# Designing a minibinder for a Herpetosiphon SWIM-type domain protein

An arginine on one of the target's strands marks this binding site, pairing with neighbouring aspartates of the starting binder. The target is a SWIM-type domain-containing protein from Herpetosiphon, possibly a single domain of it, and the binder is a three-helix miniprotein of 66 residues. All structures and binding effects described here are predicted by computation, not measured in a laboratory.

Target sequence: MEFPVVSETQIQAIAGAVNFEQGLEYFEQGMVEAVQAHGASVQASVGDRNNRHYLVSIQIHSVQQIAIQCTCPAQASEFCAHGVAVLLFLSYCAEQVLPATASKVTLDELEPSQLRTLLRDVAEQHPEVSSLVDERIERLGF

Starting binder: SSFLSFSDNFRLIMRLREIAKEEGISPEEYDDIAQALIDLWFKENGPRPNSANYRFYREKRRRRRQ

Predicted complex (target, then binder):
Amino acid sequence: MEFPVVSETQIQAIAGAVNFEQGLEYFEQGMVEAVQAHGASVQASVGDRNNRHYLVSIQIHSVQQIAIQCTCPAQASEFCAHGVAVLLFLSYCAEQVLPATASKVTLDELEPSQLRTLLRDVAEQHPEVSSLVDERIERLGF
Amino acid sequence: SSFLSFSDNFRLIMRLREIAKEEGISPEEYDDIAQALIDLWFKENGPRPNSANYRFYREKRRRRRQ
């Protein structure tokens, strides 16, 4: 493994009790999926009880240098329950982490036209968000 | 059209989150759009690997507690 194992005690100390307990529940219920790693970078999908999924990206350089980003709408803490669940997966199930698939050659920055095209595809498949796509996101210069 | 990698899809959704916050779009509306993008990504990239975490979890936790 190309990064240290972060213990359950360390995870709880970083995330606080509330996020830790919720993340432990997600982990115990088998909601952590598609865990892949390359170098110090880990990416995974975490499901919740409403059939929603969240994408998690973690950079682990040391037990003191952990950066978590998650697509969930929560904004109170950088160590959300979904990030906790992925860290617990790494602590207990490291042998099940897959190597990251070689990515397609994709620019690090998306052009605004590419973003608009993708969001319009979403709107076609999910009409409930069409007006949001057309009105608000295009006004921001995408 | 090209498929987005996990990393590119993740960055797209995080950019959307920034826009939603700035425009006063509710967290629920953001979440609905993000879920649609994540579902689209899974549809285009096929099934993701199943989680295999539980038959070893209980034993490893017991060993660390003892």

Each variant is built from and compared with the reference, the best design so far. Substituted residues belong to the binder, and the partners they contact belong to the target.

## The first and second helices

The first variant is p.Leu16Asn + p.Leu37Thr. Leu16, in helix 1, has no stable partner, while Leu37, in helix 2, rests against Leu118, Leu119 and Val122. Predicted affinity falls steeply. Neither new residue holds a contact, and threonine is probably too short and polar for that hydrophobic patch, although Asn16 may also contribute.

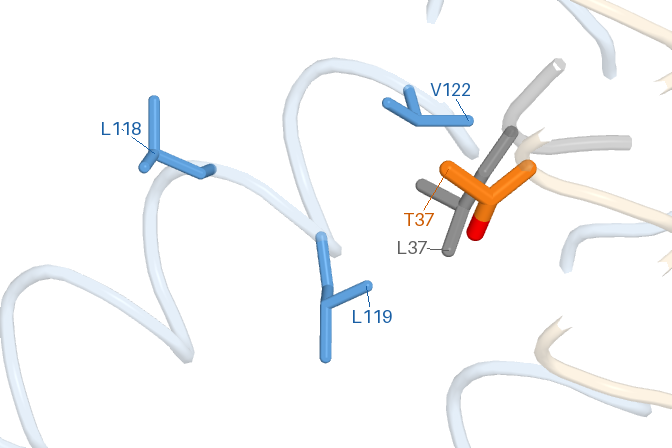
p.Leu37Thr beside target Leu118, Leu119 and Val122, with the old side chain gray, the new one orange and target residues blue. In every panel, a dashed line is a polar contact in that particular model; some don't hold up in repeat predictions, and the text doesn't count them.

In p.Phe6Thr + p.Phe10Tyr + p.Ala52Val, the outgoing helix 1 rings cover the target's strands: Phe6 meets Gln43, Ala44 and Leu55, and Phe10 meets Leu55, Ser57, Gln69 and Thr71. Loop residue Ala52 grazes Gln96. The variant is a much poorer predicted binder and cannot be placed reliably. Added polarity over the strands is a plausible cause.

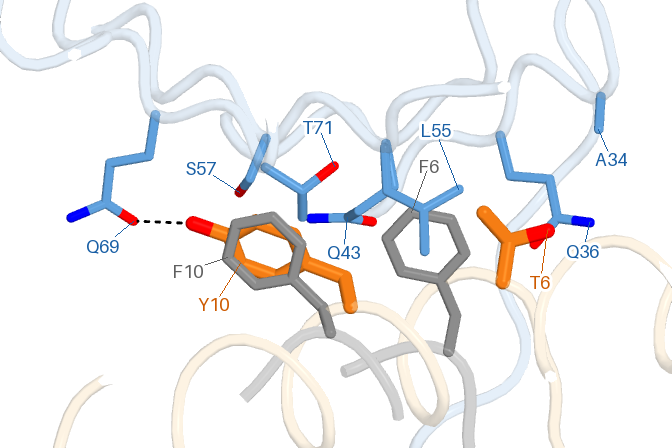
p.Phe6Thr and p.Phe10Tyr near target Gln43, Leu55, Ser57 and Gln69.

Within helix 2, p.Glu29Asn + p.Ile33Glu replaces a glutamate that brushes Leu132 and an isoleucine seated on Val129 and Leu132. Computed binding drops sharply, leaving no trustworthy model of the complex. A carboxylate at position 33 would probably be costly to bury against these nonpolar residues.

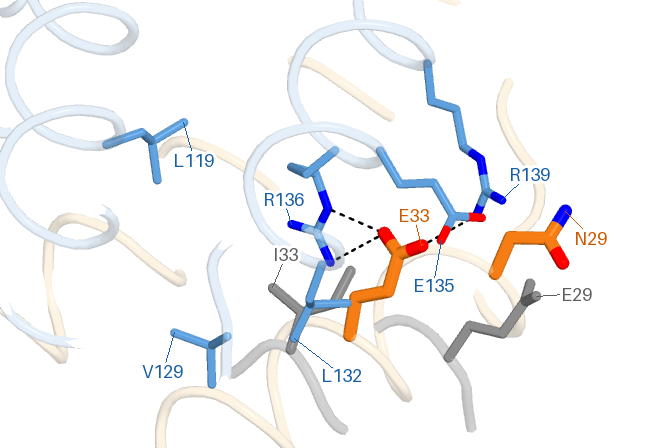
p.Glu29Asn and p.Ile33Glu with target Val129, Leu132 and Arg136.

## Helix 1, the loops and helix 3

The pair p.Arg11Lys + p.Arg64Thr alters helices 1 and 3. Arg11 only skims Leu107 and Asp108, whereas Arg64 hydrogen-bonds to Ser91 and lies against Tyr92. The change is predicted to be harmless but brings no gain, so the reference stands. Lys11 contacts Asp108 and Thr64 disengages, suggesting that the contacts of Arg64 are dispensable.

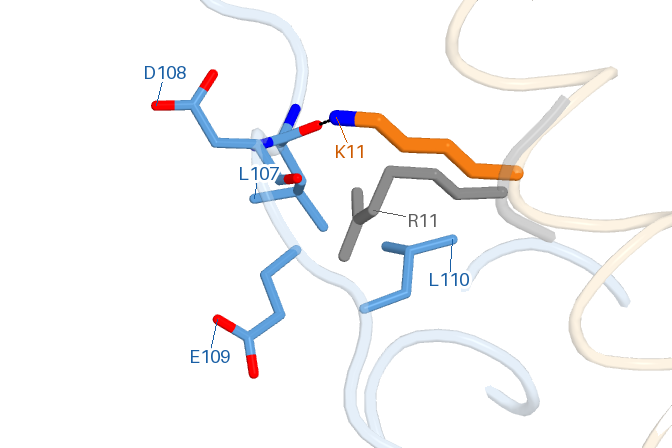
p.Arg11Lys beside target Leu107 and Asp108.

With p.Phe6Leu + p.Pro49Arg, the binder exchanges its ring over Gln43, Ala44 and Leu55 and a loop proline touching Ala34. This variant comes out ahead in the prediction and becomes the reference. Leu6 keeps the ring's partners and adds Gln36, Arg49 finds no lasting contact, and the binder's N-terminus engages Lys104, Val105 and Leu118. Leucine may fit the strands better, though neither substitution is tested alone.

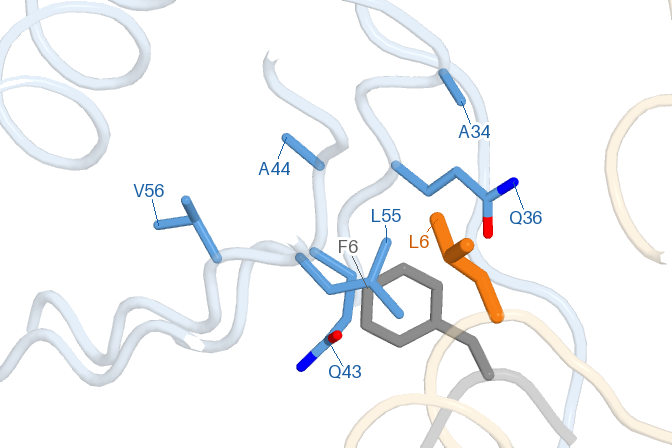
p.Phe6Leu among target Gln36, Gln43, Ala44 and Leu55.

Next comes p.Phe3Trp + p.Ile13Arg + p.Arg48Glu. N-terminal Phe3 touches Leu118, Val122 and Gln125, Ile13 in helix 1 touches Thr71, and loop residue Arg48 now has no steady partner. Predicted affinity falls a long way. Trp3 loses Gln125, Glu48 stays unengaged, and Arg13, still on Thr71, sits close to target Arg52, where charge repulsion is a likely penalty.

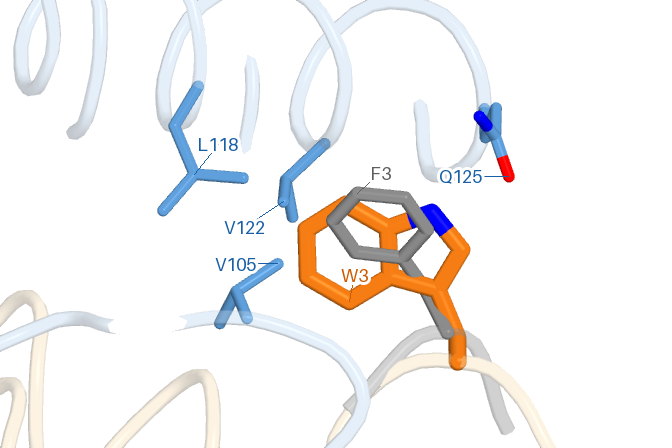
p.Phe3Trp near target Leu118, Val122 and Gln125.

The variant p.Leu6Met + p.Gln35Trp + p.Arg61Trp spans all three helices. Leu6 covers the strands, Gln35 touches Arg52 and hydrogen-bonds to the His53 backbone, and Arg61 forms salt bridges with Glu8 and Glu28. The combination is predicted to be very harmful. Met6 stays on the strands and Trp61 spreads over Leu24, Phe27, Leu88 and Tyr92, but both tryptophans forfeit polar interactions, which bulk apparently cannot replace.

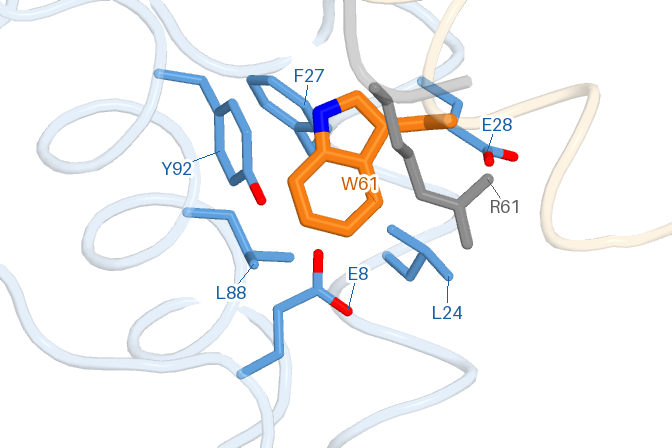
p.Arg61Trp with target Glu8, Glu28 and Tyr92, the old binder overlaid on the new pose.

In p.Arg17Lys + p.Asn50Gly + p.Tyr54Ser, the original Arg17 of helix 1 hydrogen-bonds to the backbone of Cys70, Thr71 and Cys72, and loop residue Asn50 to that of Ala34, Val35 and Gln96. Tyr54, in helix 3, lies across Glu28, Gln29 and Gly30. Computed binding goes up, and all three substitutions are carried forward. Lys17 still bonds to Cys70 and Cys72, Gly50 grazes Gly30, and Ser54 touches Gln29. Smaller residues may let helix 3 settle, since binder Tyr57 gains Gly30 and Phe89 as partners.

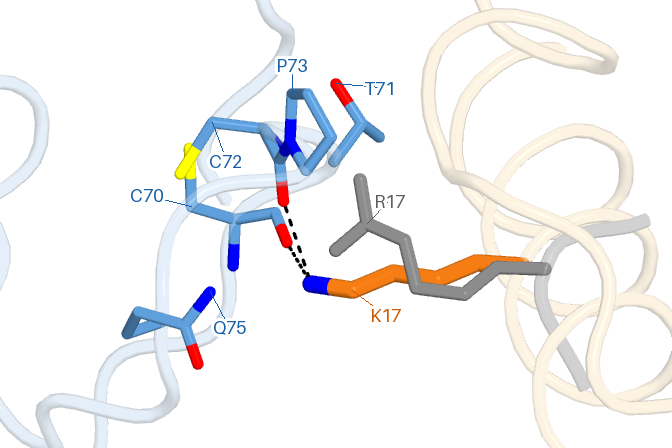
p.Arg17Lys beside target Cys70, Thr71 and Cys72.

Two arginines change in p.Arg15Phe + p.Arg64Gln. Arg15, in helix 1, hydrogen-bonds to the Leu110 backbone, and Arg64 to that of Ser91. The result is a poorer predicted binder. Phe15 leans on Leu115 and Gln64 scarcely reaches Tyr92. Because the earlier variant lacking Arg64 holds level, the lost bond to Leu110 is the likelier cause.

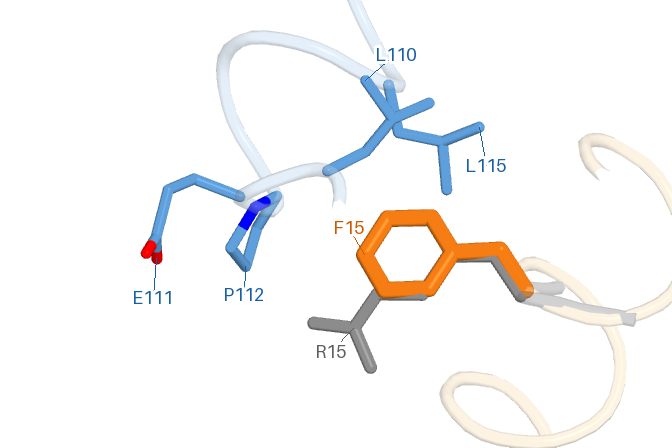
p.Arg15Phe near target Leu110 and Leu115.

The substitutions p.Ser5Val + p.Glu44His affect a loop serine lying against Thr101 and a helix 2 glutamate beside His126. The variant comes out behind in the prediction. Neither replacement keeps a stable contact, so the original polar residues may better suit these polar neighbours.

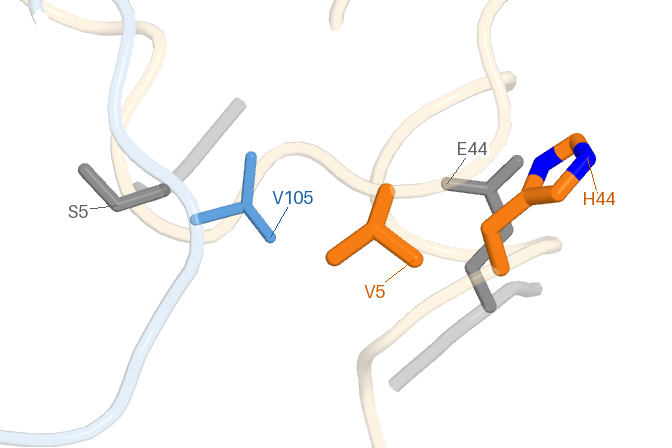
p.Ser5Val and p.Glu44His with target Val105, the old binder overlaid on the new pose.

## Around the target's strands and Pro73 loop

In p.Asn9Asp + p.Pro27Glu, acids replace a helix 1 asparagine at the fringe of Leu55 and a helix 2 proline resting on Pro73. Computed binding goes down substantially. Both positions keep their partners, so local contacts do not explain the result; added charge or lost proline rigidity might.

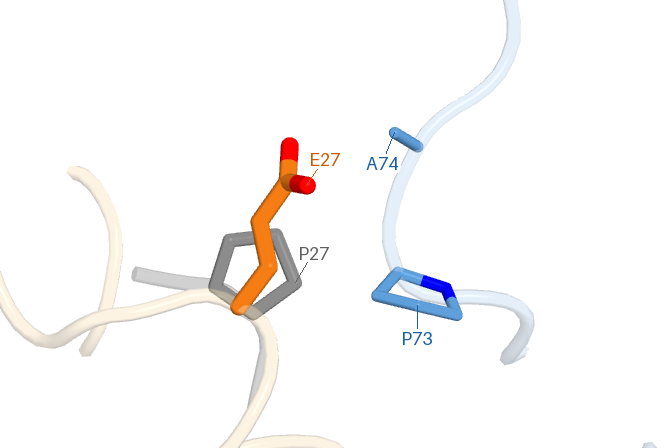
p.Pro27Glu beside target Pro73 and Ala74.

The variant p.Ser5Glu + p.Phe10Pro + p.Asp31Glu changes the serine on Thr101, the ring over Leu55 and its neighbours, and a helix 2 aspartate paired with Arg52. It falls far behind in the prediction, with no dependable binding pose. Proline removes the aromatic surface and probably distorts helix 1, though its effect is not isolated.

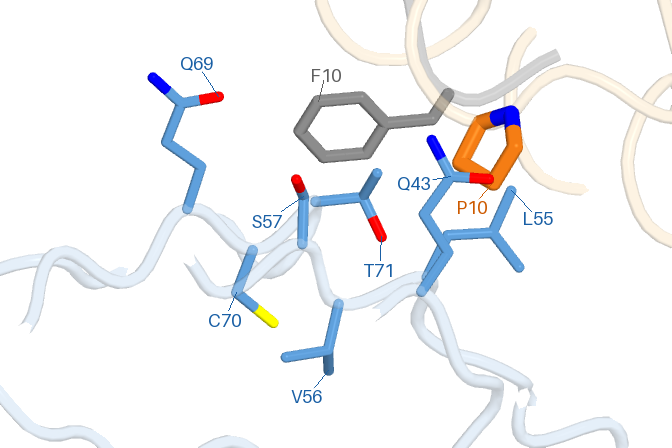
p.Phe10Pro over target Leu55, Ser57, Gln69 and Thr71.

Both parts of p.Ser7Val + p.Ile13Leu lie in helix 1, where Ser7 lightly touches Gln43, Thr101 and Ser103, and Ile13 meets Thr71. Predicted affinity falls. Val7 settles on Gln43 and Leu13 retains Thr71, but binder Leu4, Ser5 and Leu6 lose contacts, which may reflect a displaced N-terminus.

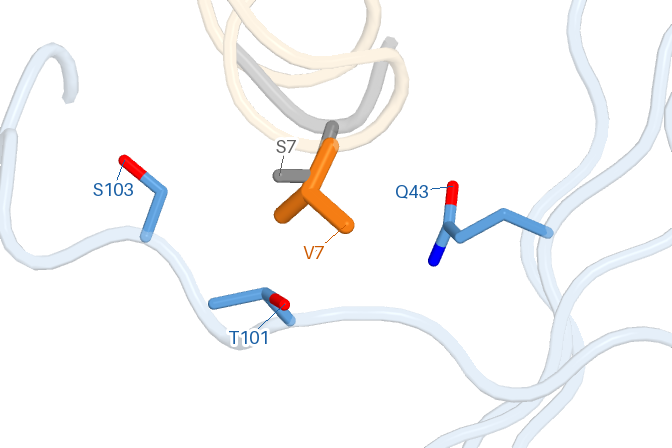
p.Ser7Val with target Gln43, Thr101 and Ser103.

The pair p.Asp31Leu + p.Tyr57Ala replaces the aspartate salt-bridged to Arg52 and a helix 3 tyrosine contacting Phe27, Glu28, Gly30, Phe89 and Cys93. Predicted affinity rises, making this the reference. Leu31 lies against target Arg52, Tyr54 and Pro73, and its backbone hydrogen-bonds to Arg52, while Ala57 keeps only Phe27. Nonpolar packing may serve position 31 better than charge, or removing the tyrosine may ease the fit.

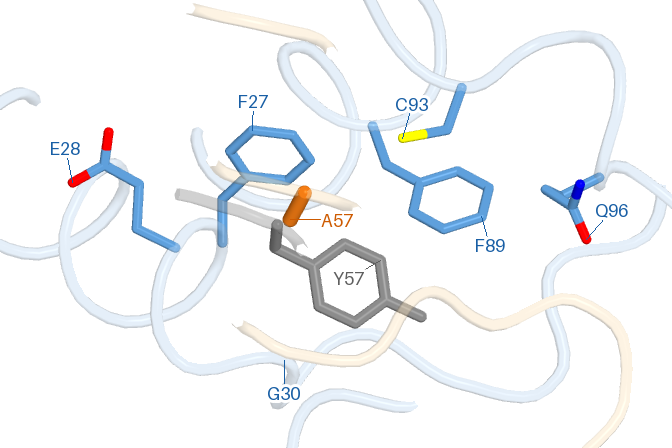
p.Tyr57Ala near target Phe27, Phe89 and Cys93.

In p.Leu4Ile + p.Phe10Asn + p.Asp32Trp, the outgoing Leu4 touches Val122, Phe10 spans the strands, and Asp32 of helix 2 pairs with Arg52 and Arg136. This is a far poorer predicted binder, and its placement is uncertain. Loss of either the ring or the salt bridges could account for that.

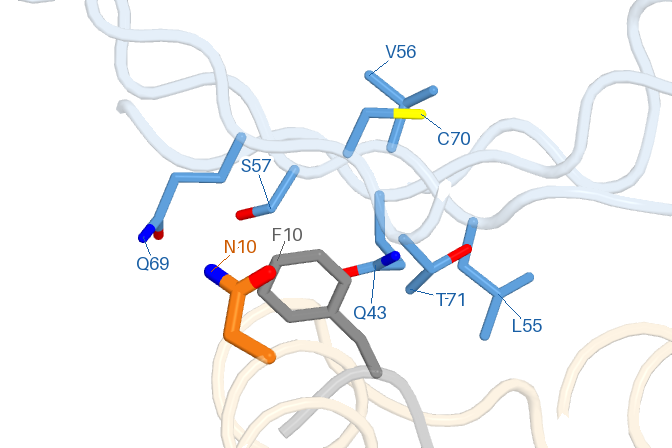
p.Phe10Asn with target Leu55, Ser57 and Gln69, the variant overlaid on the earlier design's pose.

## The connecting loops and helix 3

The variant p.Ile25Met + p.Arg61Lys alters a loop isoleucine on Leu140 and the arginine bridging Glu8 and Glu28. It is predicted to be harmful. Met25 keeps Leu140, whereas Lys61 leaves the glutamates for the Tyr92 backbone. Positive charge alone seems insufficient here without arginine's reach and geometry.

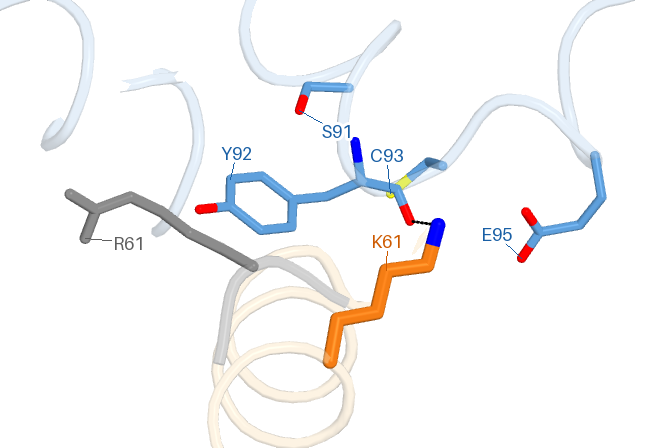
p.Arg61Lys near target Tyr92 and Glu95, the old binder overlaid on the new pose.

The combination p.Arg49Gly + p.Gly50Asn + p.Ser54Tyr restores two starting residues. In the reference, Arg49 and Gly50 bond backbone to backbone with Ala34, Gly50 also with Val35, and Ser54 bonds to the Glu28 backbone. Computed binding goes down. Asn50 bonds to Ala34, Val35 and Gln96, but Gly49 disengages and the new tyrosine touches only Gln29. The loop's main-chain pairing may matter more than the added contacts.

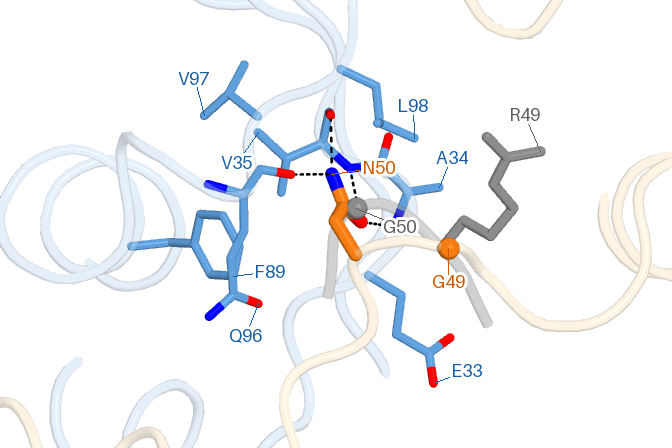
p.Arg49Gly and p.Gly50Asn beside target Ala34, Val35 and Gln96.

## The interface as a whole

The best design carries p.Phe6Leu + p.Arg17Lys + p.Asp31Leu + p.Pro49Arg + p.Asn50Gly + p.Tyr54Ser + p.Tyr57Ala and is a far better predicted binder than the start, with a confidently modelled interface.

Final binder: SSFLSLSDNFRLIMRLKEIAKEEGISPEEYLDIAQALIDLWFKENGPRRGSANSRFAREKRRRRRQ

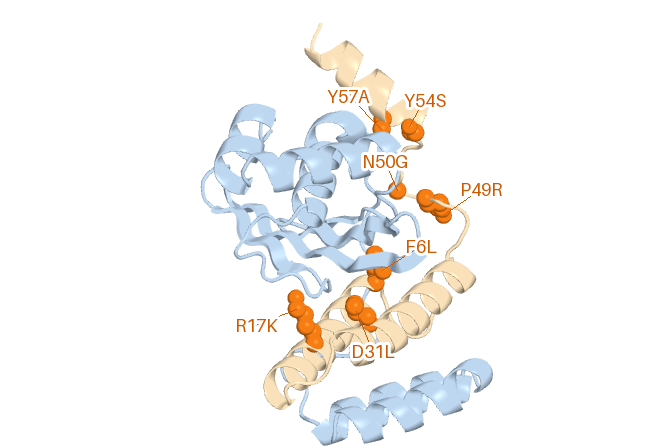
The final complex, with the target pale blue, the binder pale orange and side chains that differ from the start as orange spheres.

Because substitutions always come in groups, preferences at single positions remain inferences. The predictions favor hydrophobic binder residues on two surfaces: Leu6 and Phe10 over the strands around target Leu55, and Ile33 and Leu37 against the helices around target Leu119. Near target Arg52, they favor leucine at binder position 31, with aspartate retained at 32. They also favor binder Arg15 and Lys17 for bonding to target backbone, Arg61 for reaching the target's glutamates, and small residues at 50, 54 and 57. The changes to avoid are polar residues or proline at the hydrophobic anchors, positive charge at position 13, acids at 9 and 27 together, and bulky rings in place of hydrogen bonds or salt bridges.